The target was a bacterial GrpB family protein.

Target sequence: MSEISASDSSDDNPPVRIEPYDDRWPELFAEEAALISRTIGPWITGGIHHVGSTAVPGLAAKPVIDIMVGVADLESSRPCIERLKPLAYCYWPYRAEVMHWFCKPRPSNRTHHLHLVPTGSPRYLDVLAFRDHLRARPDARADYEALKRDLAARHPNDREAYTEGKTDLIGQLTEAARADGRGPVRRRD

Starting minibinder sequence: MSEAELIKIIIMLADDYFNNNGGDEDDEESITERARNFLYFLIDFFDDDDEIVDLLYRMLRSLQ

Structure prediction before any mutation:
């Protein structure tokens, strides 16, 4: 998961909504996690996790709270889709082969993303490893933020360089997180 | 994802975007401007998916 908005050209784009880290983000997660737990508790097998950039203290981010829930599998957890509607979670079949994904209250004005991911799957492990790496390594966190700033300051028309730079850094951080002894990814989708 | 799945998601996102973000009462916004703004919304929405974002920027450049 990444909270990084695509870089905007200064001429044609609305401003990027990256904000300084907000100490309230963990509290907003905890409040929402409690609602989710009460609503889909029977399907939770791998916990409810604050993920994404707002889960990393000190990291500037778009203020969207990313939440990952570990479930047994995608088929058995499909009933969650209807159960989550009263909380204003809108299901979207984005990467539906690896997760059930939701925006709240809607994609065009979202405050939360919710990801139901099979516990122990490659995505589940990678998302947690990436978060944990950034939490543990101030230097990795600083490199990530500096890259975002550097790319945003470049020529607006050089978007391919931005995309390549972001992909390279994320790959490097993911490999470093795996090398911290978390073990191999169990399955690739 | 397949191209067909992506198209379906984009259509669903268009319904959300154009029904909930107002501005359609303003006759001054051209179809090209509406398409450009929608593409920027999609880029923000898919910001973690480098392949999709790259495709969206190519579309944006094609709109002129």
């Amino acid at each position: 998961m990444s909270e990084i908005s695509a870089s905007d050209s200064s001429d044609d784009n609305p401003p990027v909504r990256i904000e300084p880290y907000d100490d309230r983000w963990p509290e907003l997660f905890a409040e929402e996690a409690a609602l989710i737990s009460r609503t889909i508790g029977p399907w939770i097998t791998g916990g409810i996790h604050h993920v994404g950039s707002t889960a990393v203290p000190g990291l500037a981010a778009k203020p969207v709270i990313d939440i990952m829930v570990g479930v047994a599998d995608l088929e058995s957890s499909r009933p969650c889709i209807e159960r989550l509607k009263p909380l204003a979670y809108c299901y979207w079949p984005y990467r539906a082969e690896v997760m059930h994904w939701f925006c709240k209250p809607r994609p065009s004005n979202r405050t939360h993303h919710l990801h139901l991911v099979p516990t122990g799957s490659p995505r589940y492990l990678d998302v947690l490893a990436f978060r944990d790496h950034l939490r543990a390594r101030p230097d990795a966190r600083a490199d990530y933020e500096a890259l975002k700033r550097d790319l945003a300051a470049r020529h607006p028309n050089d978007r391919e360089a931005y995309t390549e730079g972001k992909t390279d850094l994320i790959g490097q951080l993911t490999e470093a997180a795996r090398a911290d002894g978390r073990g191999p990814v169990r399955r690739r989708d | 994802m397949s191209e067909a799945e992506l198209i379906k998601i984009i259509i669903m996102l268009a319904d959300d975007y154009f029904n909930n973000n107002g501005g359609d009462e303003d006759d001054e916004e051209s179809i090209t401007e509406r398409a450009r703004n929608f593409l920027y919304f999609l880029i923000d929405f898919f910001d973690d998916d480098d392949e999709i974002v790259d495709l969206l920027y190519r579309m944006l450049r094609s709109l002129q």

All structures and outcomes here were predicted by computer, and none was measured in an experiment.

## Step 1: Phe45→Arg

The Phe45→Arg variant looked like a worse binder in prediction than the starting design, the first baseline. In the binder's second helix, Phe45 had rested against target Trp101, Cys103 and Pro107. The variant could not be placed reliably, probably because a charged side chain suited this nonpolar patch poorly.

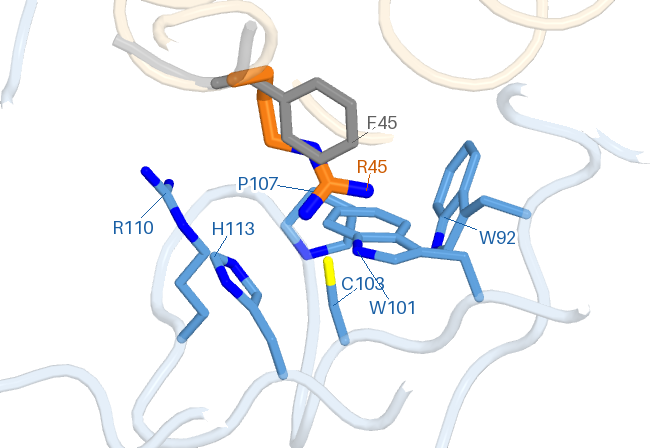
Phe45→Arg overlaid on the baseline pose, with the old side chain gray, the new one orange and target residues, including Trp101, Cys103 and Pro107, blue. The close-ups each come from a single predicted structure, whose polar contacts are dashed; the text follows the consensus of the predictions, so the two can differ.

## Step 2: Tyr40→Thr + Tyr57→Glu

With Tyr40→Thr + Tyr57→Glu, the complex was predicted to be looser than with the baseline. Binder Tyr40, in helix 2, had touched target Pro14, and Tyr57, in helix 3, target Arg159. No dependable binding mode emerged, and losing either ring could have been responsible.

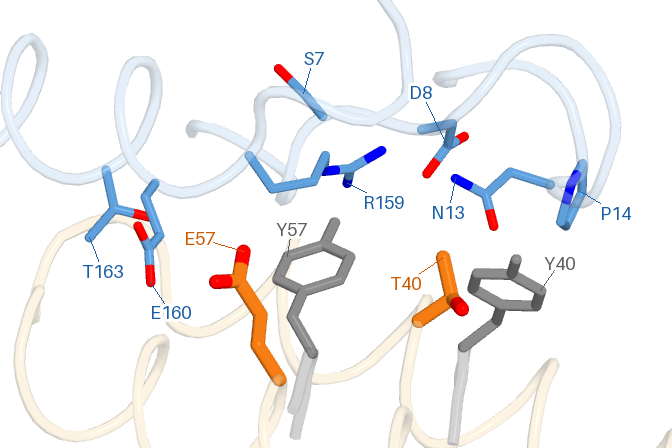
Tyr40→Thr + Tyr57→Glu overlaid on the baseline pose, near target Pro14 and Arg159.

## Step 3: Asp50→Pro + Tyr57→Leu

Against the baseline, Asp50→Pro + Tyr57→Leu ranked about equally for predicted binding and was not kept. In binder helix 3, proline replaced a hydrogen bond to target Thr167 with packing, while leucine lay against target Arg159 and Glu160. Position 57 apparently did not require a ring, at least alongside Pro50.

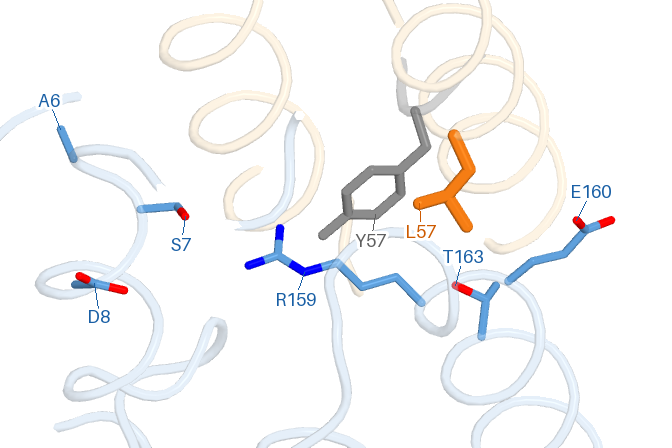
Tyr57→Leu beside target Arg159, Glu160 and Thr163.

## Step 4: Leu13→Glu + Asp49→Trp

Built into the baseline, Leu13→Glu + Asp49→Trp loosened predicted binding. Binder Leu13, in helix 1, had nestled against target Trp92 and Pro107, and the loop residue Asp49 had hydrogen-bonded to target Tyr94. The variant's placement was uncertain. Burying a charge at position 13 was a plausible cost, though the bulky tryptophan may also have contributed.

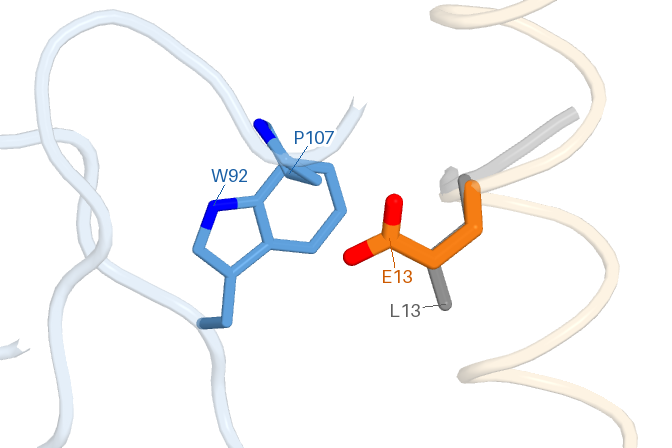
Leu13→Glu overlaid on the baseline pose, near target Trp92 and Pro107.

## Step 5: Asp49→Gly

The modelled Asp49→Gly variant looked neither better nor worse than the baseline, which stayed. Glycine gave up the hydrogen bond to target Tyr94 and only grazed Thr167. The binder shifted, however, so that its Asp50 bonded to Tyr94 and its Asp48 paired with target Lys166, perhaps offsetting the losses.

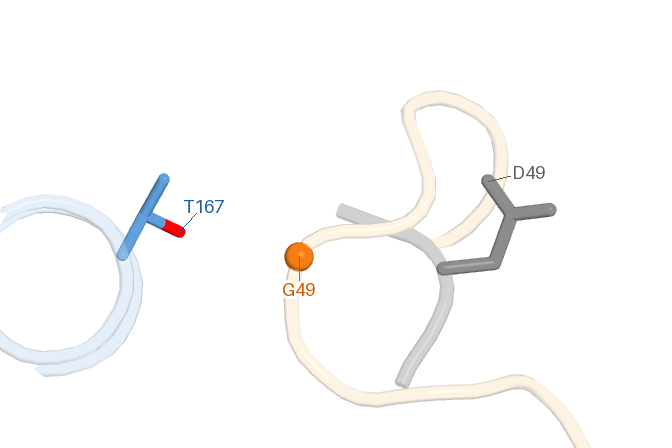
Asp49→Gly near target Thr167, with the old binder overlaid on the new pose.

## Step 6: Asp44→Tyr + Tyr57→Ala

The complex bearing Asp44→Tyr + Tyr57→Ala was expected to be looser than the baseline's. Binder Asp44, in helix 2, had formed salt bridges with target Lys62 and Arg110, which neutral tyrosine could not replace. This was a likely cause, but alanine also removed the ring that had met target Arg159, and the structure was too uncertain to interpret.

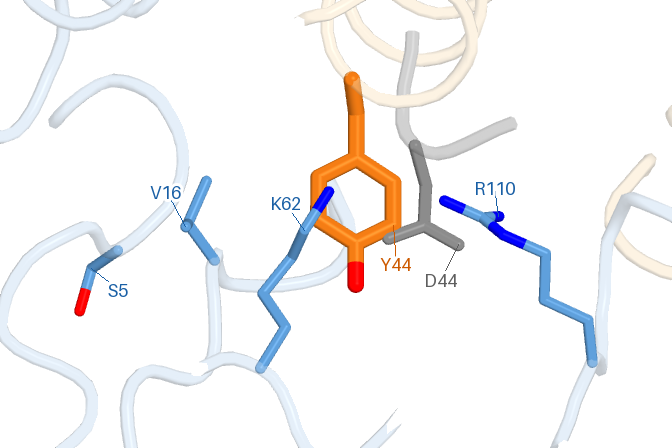
Asp44→Tyr beside target Lys62 and Arg110.

## Step 7: Asp50→His

Asp50→His ranked about level with the baseline for computed binding and was set aside. Histidine leaned on target Thr167 instead of hydrogen-bonding to it, and the binder moved, parting its Tyr57 from target Arg159. The hydrogen bond therefore seemed dispensable.

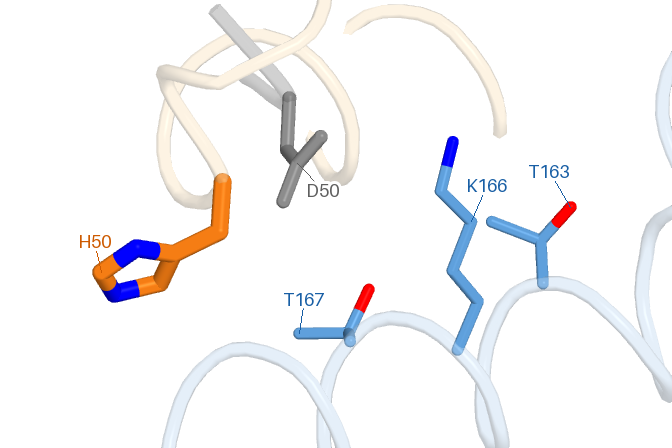
Asp50→His beside target Thr163, Lys166 and Thr167.

## Step 8: Tyr40→Phe

Introduced into the baseline, Tyr40→Phe preserved predicted binding but was not adopted. Phenylalanine met target Pro14 as tyrosine had, suggesting that the hydroxyl added little.

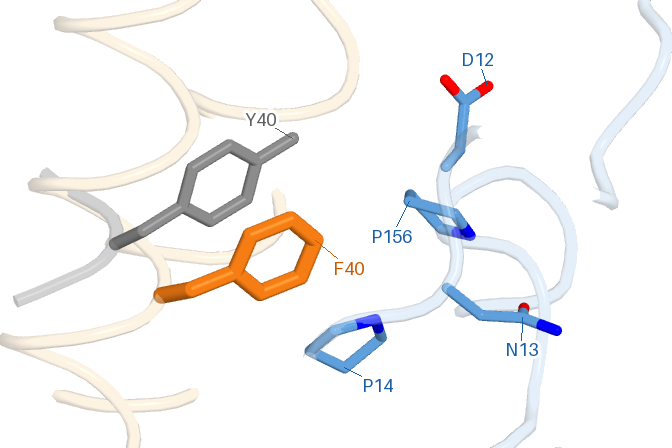
Tyr40→Phe beside target Asp12, Asn13 and Pro14.

## Step 9: Met1→Tyr + Met12→Phe

The Met1→Tyr + Met12→Phe variant looked like a poorer binder than the baseline when modelled. The binder's terminal Met1 had touched target Tyr94, and Met12, in helix 1, target Trp92 and Pro93. No convincing arrangement was found. Rigid rings may have fitted less readily than flexible methionine at one or both sites.

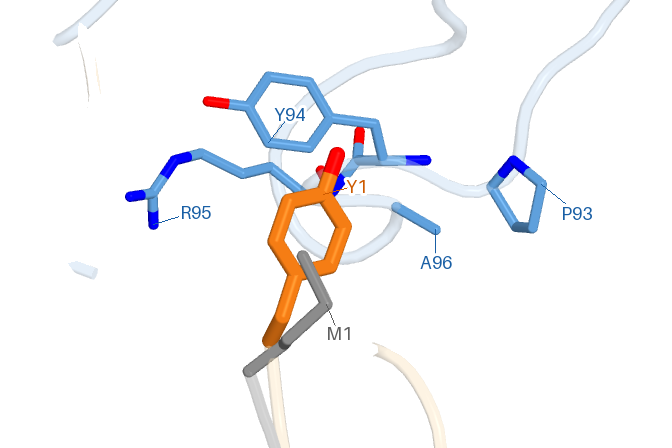
Met1→Tyr overlaid on the baseline pose, near target Pro93, Tyr94 and Arg95.

## Step 10: Asp16→Glu

With Asp16→Glu, the complex was predicted to be tighter, and this variant became the baseline. In binder helix 1, aspartate had hydrogen-bonded to target Ser108 and touched Arg106 and Pro107. Glutamate, one methylene longer, kept only the Pro107 contact.

Elsewhere, binder Phe45 gained packing with target Trp92, Asp49 gained packing with target Tyr94, and Asp48 formed a salt bridge with target Lys166. The benefit may have come from these adjustments, since the local contacts did not explain it.

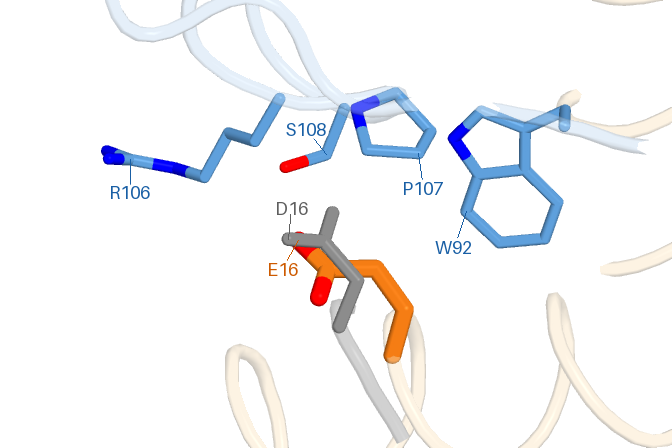
Asp16→Glu beside target Trp92, Arg106, Pro107 and Ser108.

## Step 11: Asn37→Lys + Phe45→Leu

Compared with the baseline, Asn37→Lys + Phe45→Leu ranked far higher for predicted binding, and both helix 2 substitutions were carried forward. Asn37 had only brushed target Asp12, and lysine found no lasting partner. Leucine kept the contacts with target Trp101 and Pro107 but exchanged Trp92 for Arg110, while binder Glu16 reached Trp92.

A smaller hydrophobic side chain may have let the helices settle better, without the charge that arginine had brought. Neither substitution was tried alone, so the credit could not be divided.

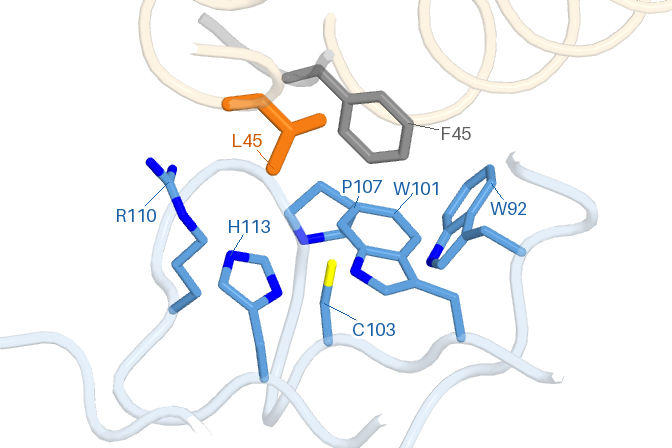
Phe45→Leu beside target Trp92, Trp101, Pro107 and Arg110.

## Step 12: Asp47→Arg

Placed in the new baseline, Asp47→Arg greatly weakened predicted binding. In the binder loop after helix 2, Asp47 had made a salt bridge with target Lys62 and a backbone hydrogen bond with Lys166. The variant had no well-defined position, plausibly because reversing the charge turned attraction into repulsion.

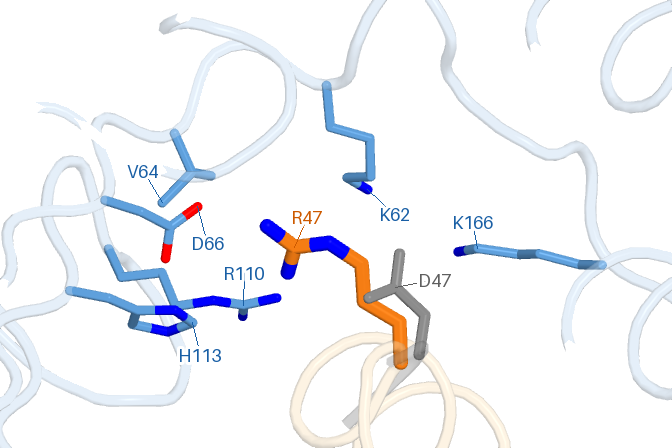
Asp47→Arg beside target Lys62, Arg110 and Lys166.

## Step 13: Leu13→Tyr + Phe46→Lys

In prediction, the Leu13→Tyr + Phe46→Lys variant looked like a far worse binder than the baseline. Binder Leu13 had sat against target Trp92 and Pro107, and Phe46, in helix 2, against target Tyr94 and Trp101. No trustworthy complex resulted. Extra bulk at one site, a charge among aromatic rings at the other, or both could have explained the loss.

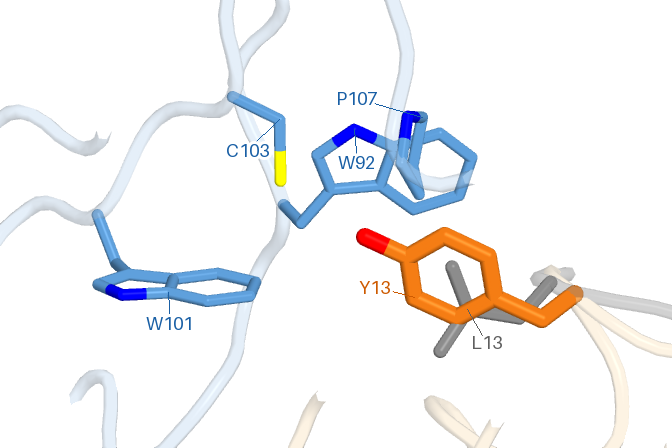
Leu13→Tyr overlaid on the baseline pose, near target Trp92, Trp101 and Pro107.

## Step 14: Tyr40→Phe + Phe46→Tyr

The complex carrying Tyr40→Phe + Phe46→Tyr was computed to be far looser than the baseline's, and its geometry was unresolved. Because Tyr40→Phe had been harmless on an earlier baseline, suspicion fell on position 46. There, a hydroxyl may have lacked room or a bonding partner against target Tyr94 and Trp101.

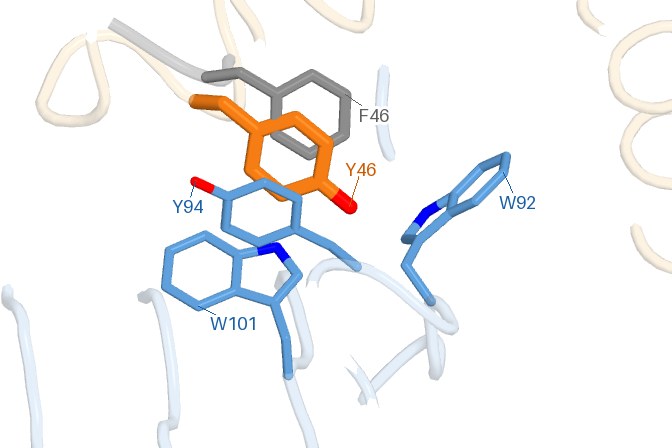
Phe46→Tyr beside target Trp92, Tyr94 and Trp101.

## Step 15: Leu13→Trp

Leu13→Trp ranked far below the baseline for predicted binding. The binder could no longer be positioned with confidence, suggesting that the space by target Trp92 and Pro107 admitted leucine but not a large indole. Hydrophobicity alone seemed insufficient, and the paired glutamate and tyrosine variants were also consistent with a need for a compact, nonpolar side chain.

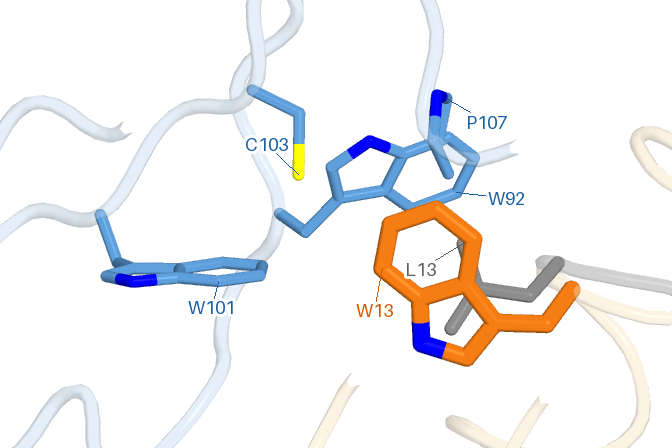
Leu13→Trp beside target Trp92, Trp101, Cys103 and Pro107.

## Step 16: Asp50→Pro

Added to the baseline, Asp50→Pro tightened predicted binding and was kept. Proline traded the hydrogen bond to target Thr167 for packing against Thr167 and Ile170. The binder shifted: its Tyr40 moved from target Pro14 to Arg154, and its Asp47 lost the bond to target Lys166 but gained a salt bridge with Lys148.

Proline often suits the start of a helix, and here it also offered a nonpolar surface. Yet it had brought no gain in step 3, so either Tyr57→Leu had masked its benefit or the benefit depended on the substitutions adopted since.

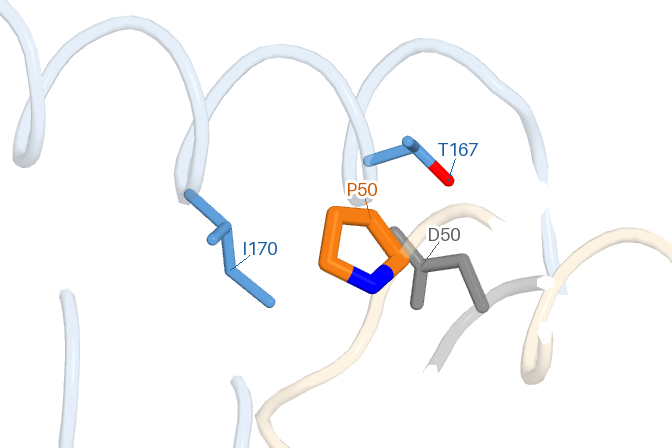
Asp50→Pro beside target Thr167 and Ile170.

## What the predictions favored

The best design carried Asp16→Glu + Asn37→Lys + Phe45→Leu + Asp50→Pro. It ranked far above the start for predicted binding, with a confidently modelled interface.

Final sequence: MSEAELIKIIIMLADEYFNNNGGDEDDEESITERARKFLYFLIDLFDDDPEIVDLLYRMLRSLQ

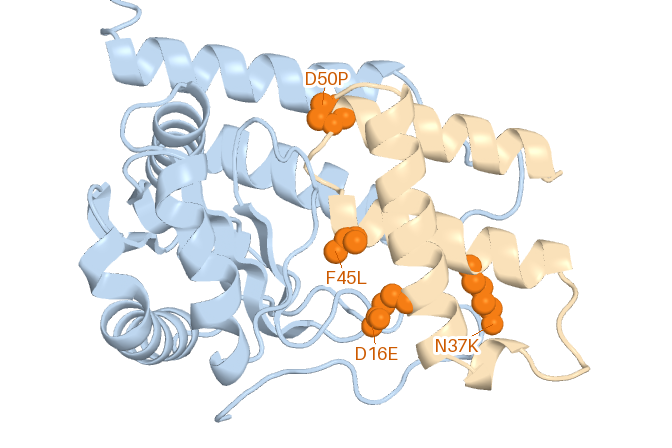
The final complex, with the target pale blue, the binder pale orange and side chains that differ from the start as orange spheres.

The predictions favored a closely fitted nonpolar core against target Trp92, Pro93, Tyr94, Trp101 and Pro107, supplied by binder Ile9, Met12, Leu13, Phe41, Leu45 and Phe46. Beside it, they favored acids, with binder Asp44 facing target Lys62 and Arg110, and Asp47 facing target Lys62 and Lys148. Glutamate was preferred at binder position 16 and, in the final context, proline at 50. The starting design tolerated Phe40, Gly49 and, together with Pro50, Leu57.

The clearest things to avoid were arginine at binder position 45 or 47 and tryptophan at 13. With less certainty, because they came in pairs, the predictions also disfavored glutamate or tyrosine at 13, lysine or tyrosine at 46, rings at 1 and 12, and loss of the acid at 44 or the ring at 40.